# Nanobody design against a Betaproteobacteria DUF3297 family protein

Target, a DUF3297 family protein from a Betaproteobacteria bacterium: MTEPTEKPALPDHLSADPRSPHHHPAIFEHDIGIRLNDKERNDVEEYCISEGWVKVPVGNSRDRKGNPLTIKLKGKVEAYYR

Starting nanobody (both chains are numbered sequentially): QVQLVESGGGLVQAGGSLRLSCAVSGRTSFLLNYGWFRQAPGKEREFVATINGLRGTTLYADSVKGRFTISRDTAKNMVFLQMNSLKIEDTALYYCAVAYPVGDEYLPRPEVFKYWGQGTQVTVSS

The predicted pose of the binder on its target:
């Protein structure tokens, strides 16, 4: 990235959870696209490119304590700025 | 680019109920945080309710606790505000808004919300 963008390089591992060590506020000032197996996602909580997964909620499912259930979907992960 | 379209407003008698809907469109890959805010004539925009897209944690203004419920349908990319036991004081233009990921303690603050709808009018009569 040269001119006129000021976007940080997208990391291998990124989480939308502000409490996560993989959360990077400067990155979330921008619109980020995620593809899993060449298919756009719209429900990503977290990704890891090198390990090949995205973390997503399981529909409206919740555990016994009422917390949203999440799962890791394995595959080819691509991240890019929109 | 995220766009928000509110619906469900209208005229309702005090003590009645309304359900507001917010259709969220555009492409975002990460889960967002959602909020409802309102603005009565001559007043500042005030926080009503938020839902954290990641954990589903909800926050409510004290003036609406126990009467209003925020919810979302992840599959349909929609956010709702169920308003029960409406009061004349609830009369306002109601806005849906989205914020990029932030901590729950920031979600009542309108300045962290990046995209806003045009608003839907709720008028409560006696």
């Amino acid at each position: 990235m040269t001119e006129p963008t000021e976007k940080p390089a997208l990391p291998d591992h990124l989480s939308a959870d502000p409490r996560s060590p993989h959360h990077h506020p400067a990155i979330f000032e921008h619109d980020i696209g995620i593809r899993l197996n060449d298919k756009e996602r719209n429900d990503v909580e977290e990704y890891c490119i090198s390990e090949g997964w995205v973390k997503v909620p399981v529909g409206n499912s919740r555990d016994r304590k009422g917390n949203p259930l999440t799962i890791k979907l394995k595959g080819k992960v691509e991240a890019y700025y929109r | 680019q995220v766009q928000l379209v509110e619906s469900g407003g209208g005229l309702v008698q005090a003590g009645g109920s309304l359900r507001l809907s917010c259709a969220v469109s555009g492409r975002t890959s990460f889960l967002l945080n959602y909020g409802w805010f309102r603005q009565a004539p001559g007043k500042e925009r005030e926080f009503v309710a938020t839902i954290n897209g990641l954990r589903g944690t909800t926050l409510y203004a004290d003036s609406v606790k126990g009467r209003f419920t925020i919810s979302r349908d992840t599959a349909k990319n929609m956010v709702f505000l169920q308003m029960n036991s409406l009061k004349i004081e609830d009369t306002a233009l109601y806005y849906c808004a989205v914020a990029y990921p932030v901590g729950d303690e920031y979600l009542p603050r309108p300045e962290v919300f990046k995209y806003w709808g045009q608003g839907t009018q709720v008028t409560v009569s006696s």

All structures and binding effects described here are computed predictions, not measurements.

## L54V+G56R+Y100R

Q: In the binder's CDR2, Leu54 rests against target Asp17 and Glu45, and Gly56 grazes target Arg62 and Pro68. In CDR3, Tyr100 lies on target Phe28, Glu29 and His30. What does L54V+G56R+Y100R do?

A: It is predicted to boost binding and becomes the reference, the design that subsequent mutants build on and are compared with. Val54 adds target Ala16, while Arg56 hydrogen-bonds to the target backbone at Gly59 and Ser61. Arg100 keeps only Glu29, but binder Lys114 and Tyr115 now engage target Asp31. Longer reach in CDR2 and positive charge near acidic residues may both help.

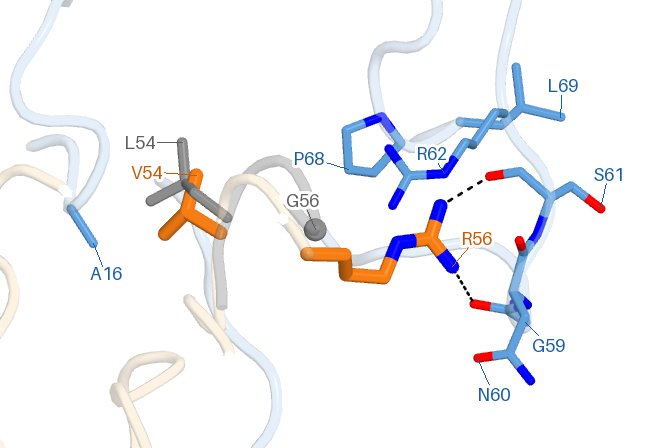
G56R and L54V, with old side chains gray, new ones orange and target residues, including Ala16, Gly59 and Ser61, blue. The close-ups each come from a single predicted structure, whose polar contacts are dashed; some don't hold up in repeat predictions, and the text doesn't count them.

## F30Y+R100K+Y115Q

Q: Binder Phe30, in CDR1, nestles among target Leu14, Ala16, Phe28, Ile32, Ile34, Val44, Glu45 and Tyr47. Arg100 touches target Glu29, and Tyr115 hydrogen-bonds to target Asp31. How does F30Y+R100K+Y115Q fare?

A: Predicted binding is far weaker, and no reliable pose emerges. Burying a hydroxyl in a largely hydrophobic pocket could be costly, though the other changes may share the blame.

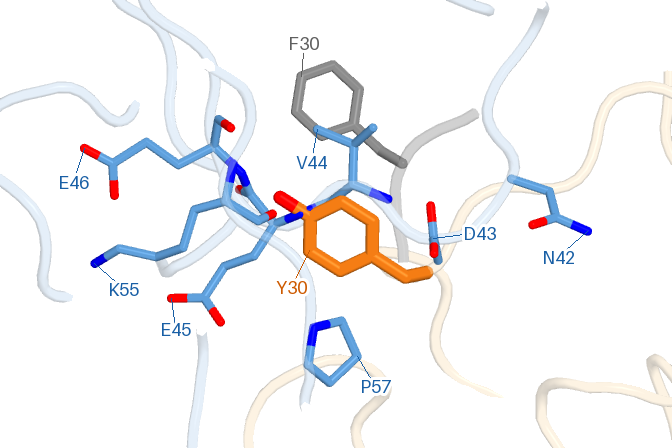
F30Y overlaid on the reference pose, near target Val44, Glu45 and Pro57.

## F113M

Q: Binder Phe113, in CDR3, has no lasting contact with the target. Does F113M matter?

A: The mutant underperforms in silico. Met113 makes no steady contact either, though neighboring Lys114 gains a hydrogen bond to the target's Glu29 backbone. The aromatic ring may support the loop's shape.

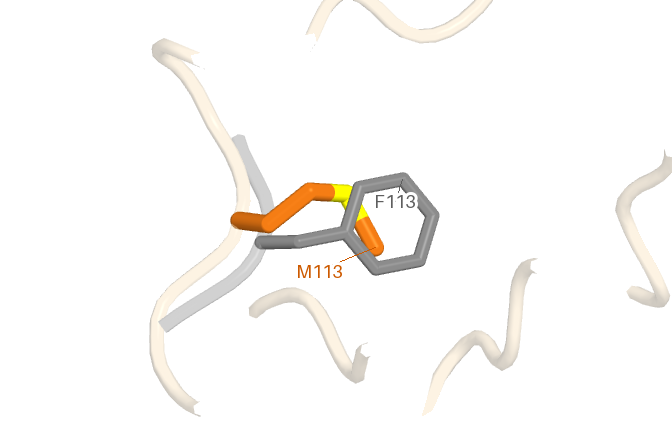
F113M, with no target residue near enough to draw.

## G53S+V54L+R56G

Q: Binder Gly53 is clear of the target, Val54 touches target Ala16, Asp17 and Glu45, and Arg56 reaches the target's Gly59–Arg62 stretch and Pro68. What follows from G53S+V54L+R56G?

A: This combination is predicted to diminish binding. Ser53 only brushes Pro68, Leu54 loses Ala16, and Gly56 gives up the hydrogen bonds. The thinner CDR2 contact is a likely cause.

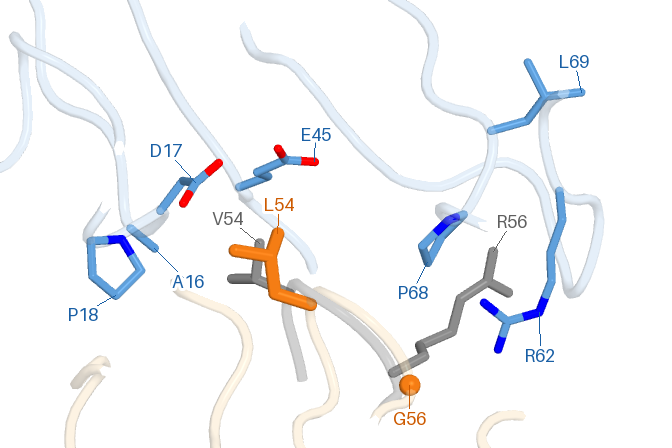
V54L and R56G beside target Ala16, Asp17, Glu45, Arg62 and Pro68.

## S29L

Q: Binder Ser29 sits against target Gly33 and Ile34, hydrogen-bonding to Arg82 and to the backbone of Ile34, Arg41, Asp43 and Val44. What is the effect of S29L?

A: Predicted binding is weaker. Leu29 touches target Gly33, Ile34, Arg41 and Asn42, but the serine's network gives way to a backbone pairing with Ile32. The site seems to suit a small hydroxyl-bearing residue.

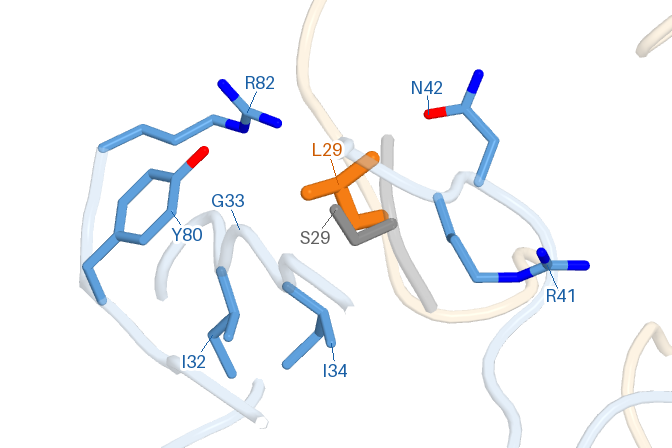
S29L among target Ile32, Gly33, Ile34, Arg41 and Asn42.

## P101W

Q: Binder Pro101 leans on target Ala16 and Phe28. What happens with P101W?

A: The mutant underperforms badly in silico, with no dependable pose. Tryptophan may be too bulky here, and it removes proline's restraint on the loop.

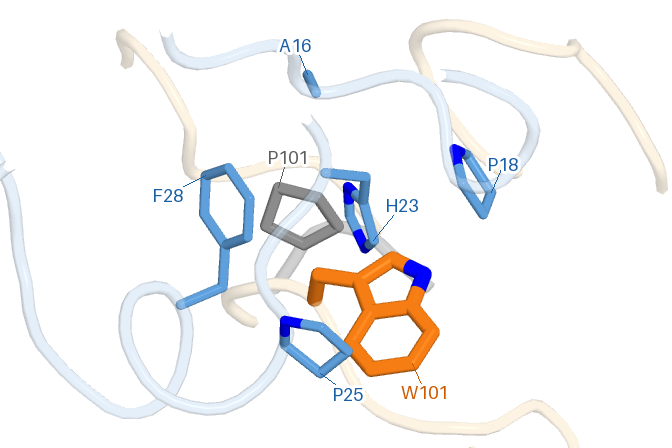
P101W near target Ala16, Pro18, His23 and Phe28.

## N52S

Q: Binder Asn52, in CDR2, forms no stable target contact. How does N52S compare?

A: It outperforms the reference in silico and takes its place. Ser52 also stays off the target, and binder Arg55 loses a backbone hydrogen bond to target Arg62, so the contacts do not explain the gain.

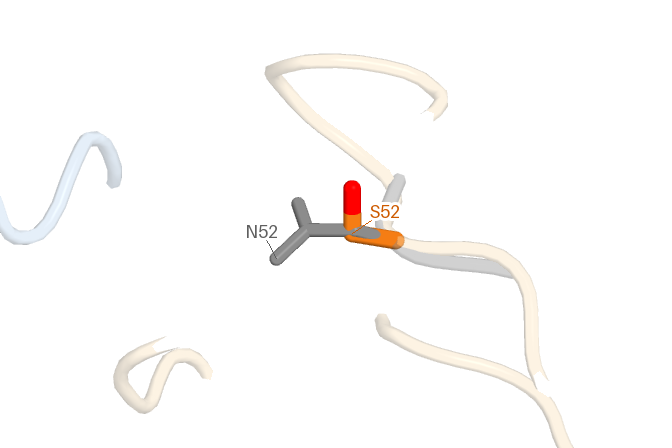
N52S, with no target residue within drawing range.

## S29Y+G103A

Q: Binder Ser29 holds its hydrogen-bond network, now including target Glu40, while Gly103 skims target Pro18. What comes of S29Y+G103A?

A: The pair is predicted to diminish binding sharply. Tyr29 still bonds to target Arg82 but loses the backbone bonds, and binder Leu31 no longer packs against target Val44. Ala103 still skims Pro18, making the tyrosine the likelier cause.

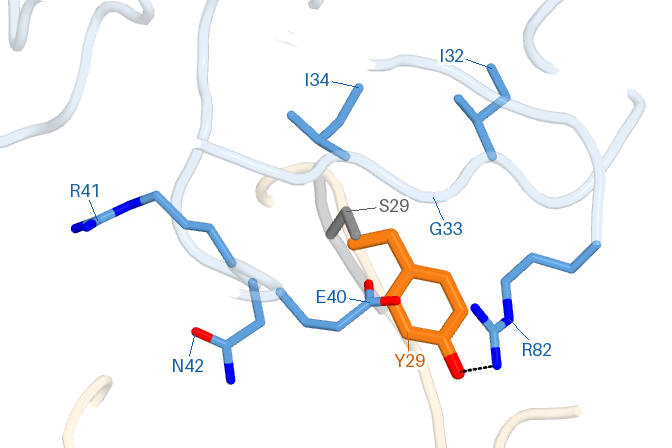
S29Y near target Ile32, Gly33 and Arg82.

## S29V+V54L+R100Y

Q: Binder Ser29 bonds to the target backbone, Val54 meets target Ala16, Asp17 and Glu45, and Arg100 touches target Glu29. Where does S29V+V54L+R100Y land?

A: Predicted binding is much weaker, and the placement is uncertain. All three CDRs change at once, so the loss cannot be assigned to one.

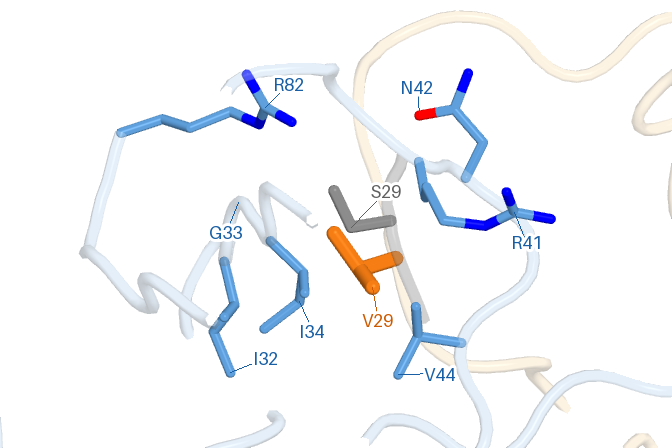
S29V near target Gly33, Ile34, Arg41 and Val44.

## S29L+R56H

Q: Binder Ser29 is tucked against target Gly33 and Ile34, and Arg56 hydrogen-bonds to the target backbone at Gly59 and Asn60. What does S29L+R56H yield?

A: It underperforms by a wide margin in silico, without a trustworthy pose. S29L was already unfavorable alone, and the shorter histidine may compound that by falling short of arginine's partners.

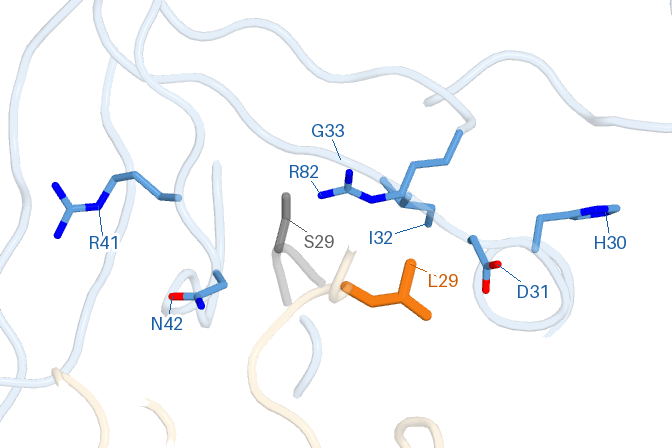
S29L near target Ile32, Gly33, Arg41 and Asn42.

## T28A

Q: Binder Thr28 only lightly touches target Arg41, Asn42 and Arg82. Does T28A make a difference?

A: It is predicted to diminish binding. Ala28 grazes only Asn42, and binder Ser29 shifts from target Gly33 and Ile34 toward Asp43 and Val44. The hydroxyl at position 28 may help position its neighbor.

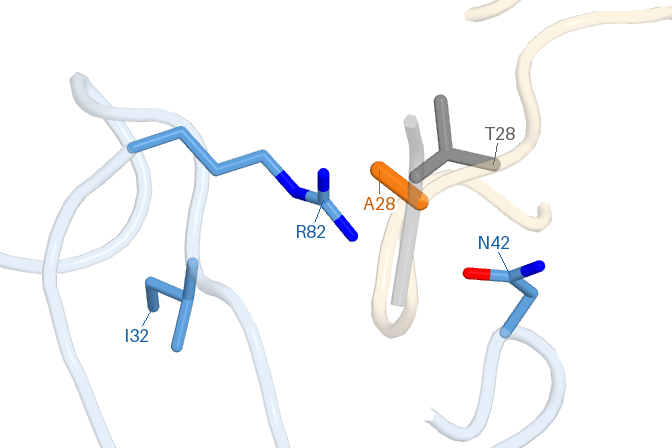
T28A beside target Ile32, Asn42 and Arg82.

## S29V

Q: Binder Ser29 hydrogen-bonds to the target backbone at Ile34 and Arg41, among other partners. What does S29V do alone?

A: Predicted binding is far weaker, with no convincing pose. Although fairly small, valine is branched and lacks a hydroxyl, which suggests that modest size is not enough here.

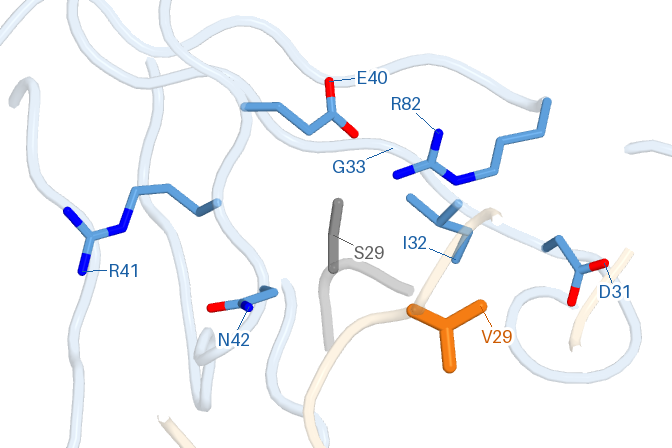
S29V superimposed on the reference pose, near target Gly33, Glu40 and Arg41.

## L31V+P101K

Q: Binder Leu31 covers target Asp43, Val44, Glu45 and Pro57, and pairs with Val44 through its backbone. Pro101 touches target Ala16 and Phe28. How does L31V+P101K perform?

A: It underperforms in silico. Val31 keeps the backbone bond but loses packing with Val44 and Pro57, while Lys101 hardly reaches Phe28. Both changes reduce nonpolar contact, and either could be responsible.

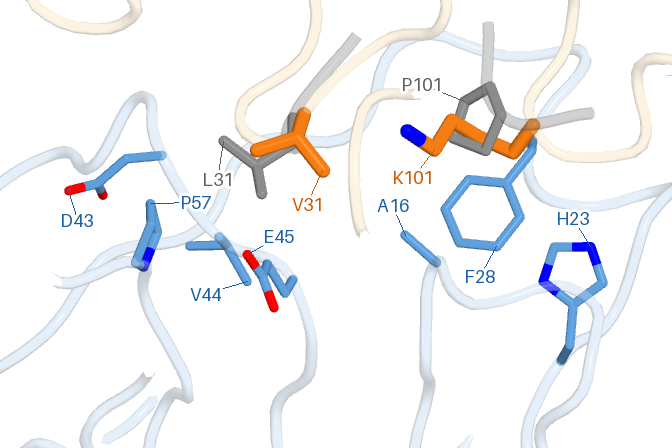
L31V and P101K with target Ala16, Phe28, Val44 and Pro57.

## T28S+D104E

Q: Binder Thr28 brushes target Arg41, Asn42 and Arg82, and Asp104 has no steady target partner. What results from T28S+D104E?

A: Predicted binding is stronger, and this mutant becomes the reference. Ser28 keeps the same light contacts, Glu104 remains unengaged, and binder Arg55 regains its backbone bond to target Arg62. Unlike alanine, serine preserves the hydroxyl at position 28, but the source of the gain is unclear.

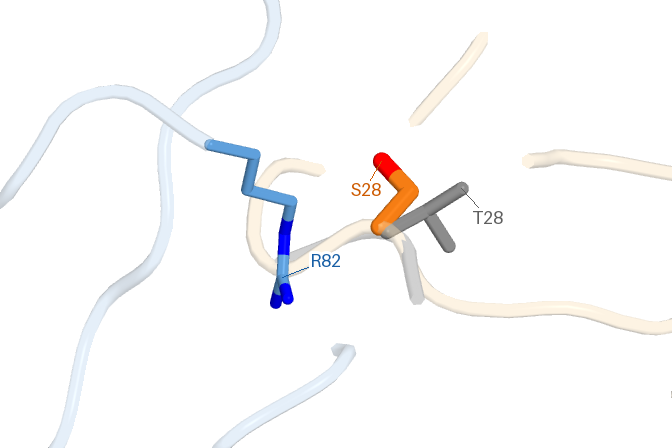
T28S next to target Arg82.

## T58P+G103D+Y106L

Q: Binder Thr58 and Tyr106 lack steady target contacts, and Gly103 just reaches target Pro18. What does T58P+G103D+Y106L bring?

A: Predicted binding is essentially unchanged, so the reference stays. The new residues are equally peripheral, which may explain the tolerance. Binder Arg55 gains a salt bridge to target Asp17 without a net benefit.

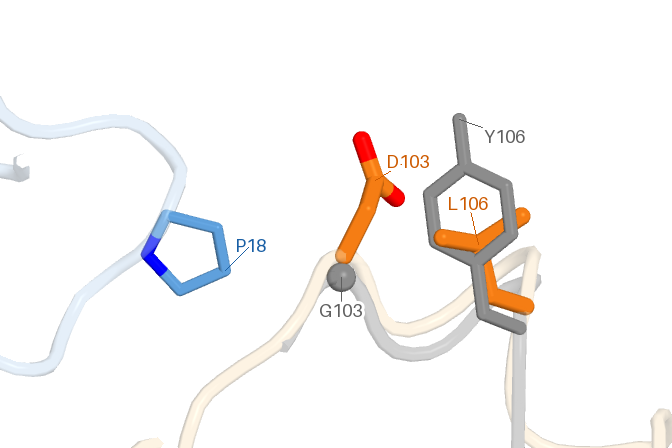
G103D and Y106L, shown with target Pro18.

## S29L+R100L+P101L

Q: In the current reference, binder Arg100 forms salt bridges with target Glu3 and Asp31, bonds to the Glu29 backbone and touches His30. Ser29 and Pro101 keep their usual partners. How does S29L+R100L+P101L fare?

A: It is predicted to diminish binding greatly, and no clear pose is found. Leucine can supply neither serine's hydroxyl nor arginine's charge, so several losses probably add up.

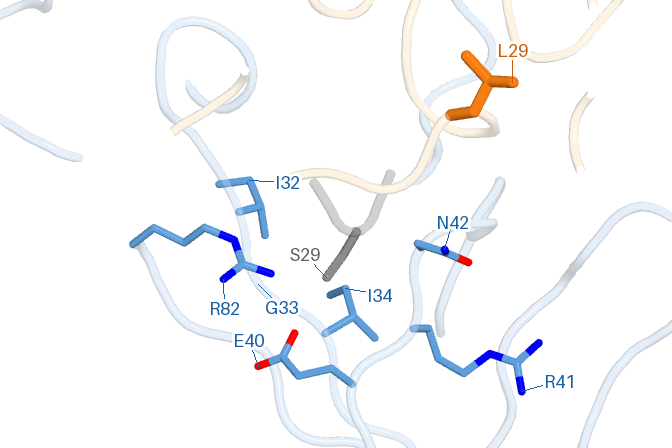
S29L placed on the reference pose, near target Gly33, Ile34 and Arg41.

## V54L+R100Y

Q: Binder Val54 contacts target Ala16, Asp17 and Glu45, and Arg100 bridges target Glu3 and Asp31. What if V54L+R100Y restores both starting residues?

A: Predicted binding is much weaker. Leu54 loses Ala16, and Tyr100 lies on target His30 and Asp31 without salt bridges. Binder Arg56 also loses target Ser61 and Pro68, and Tyr115 loses its Asp31 bond. Removing a positive charge from this acidic patch is a plausible cause, though it is not isolated.

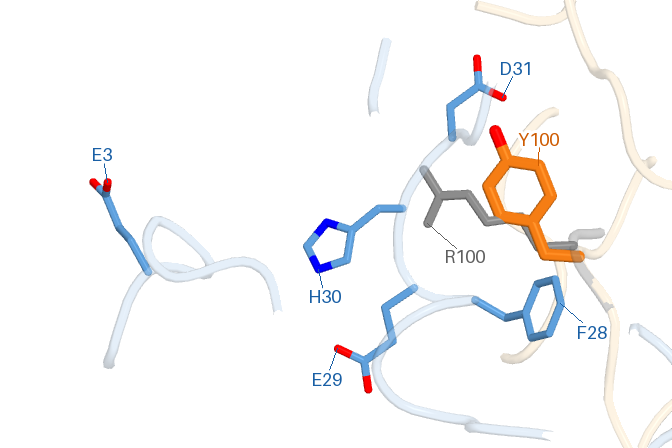
R100Y with target Glu3, Glu29, His30 and Asp31.

## V112Y

Q: Binder Val112, in CDR3, makes no persistent target contact. What is the effect of V112Y?

A: The mutant underperforms in silico. Tyr112 finds no steady partner, and binder Arg100 trades its salt bridge with target Asp31 for one with Glu29 while losing His30. The larger ring may disturb the loop's arrangement.

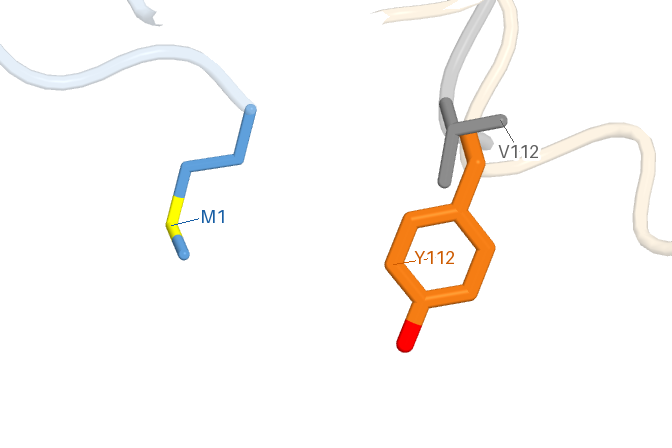
V112Y near target Met1.

## R55A

Q: Binder Arg55 lies against target Arg19, despite their like charges, and its backbone bonds to target Arg62. What does R55A do?

A: It is predicted to diminish binding. Ala55 keeps the backbone bond but loses Arg19. Arginine's packing, and perhaps its occasional salt bridge to target Asp17, seem to outweigh the repulsion.

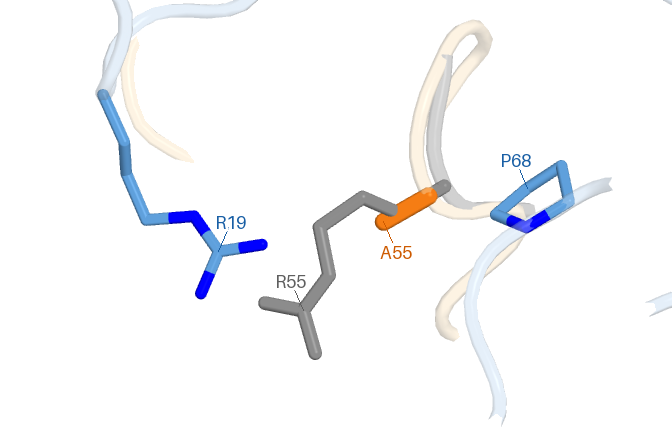
R55A beside target Arg19 and Pro68.

## T28S+N52S+L54V+G56R+Y100R+D104E

The best design carries these six changes. Its predicted binding is far stronger than that of the starting nanobody, with moderate confidence in the modelled interface.

Final sequence: QVQLVESGGGLVQAGGSLRLSCAVSGRSSFLLNYGWFRQAPGKEREFVATISGVRRTTLYADSVKGRFTISRDTAKNMVFLQMNSLKIEDTALYYCAVARPVGEEYLPRPEVFKYWGQGTQVTVSS

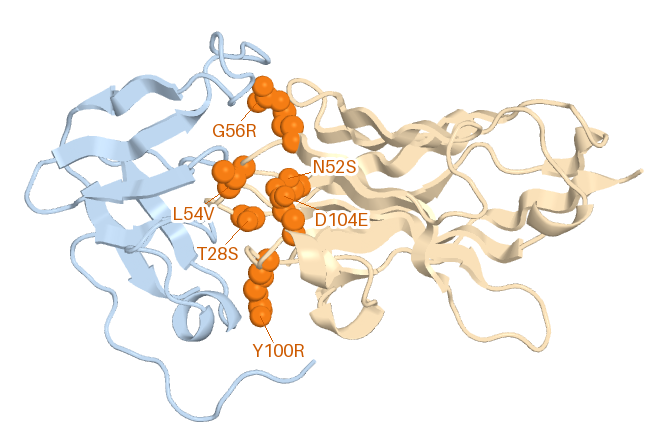
The final complex, with the target pale blue, the binder pale orange and side chains that differ from the start as orange spheres.

## What this target wants from a binder

The predictions favor a CDR1 anchor built on binder positions 29 to 31. Ser29 supplies a small hydroxyl that bonds to the target backbone, Phe30 fills the hydrophobic pocket, and Leu31 pairs with target Val44 and reaches Pro57. Beside them, serine or threonine is preferred to alanine at position 28.

In CDR2, the favored combination is a compact Val54 by target Ala16, a long Arg55 against target Arg19, and Arg56 bonding to the target backbone around Asn60 and Ser61. In CDR3, it is Arg100, Lys114 and Tyr115 facing the acidic patch of target Glu3, Glu29 and Asp31, with Pro101 against target Ala16 and Phe28. Binder positions 30, 31, 54, 56, 100 and 115 changed only alongside others, so their individual preferences are less certain.

The predictions argue against larger or nonpolar residues at binder position 29, tryptophan at 101, alanine at 55, and combinations that remove Arg56 or Arg100. Residues without direct contacts also deserve care: the models prefer Ser52, Val112 and Phe113 to the alternatives tried, possibly because they shape the loops that meet the target.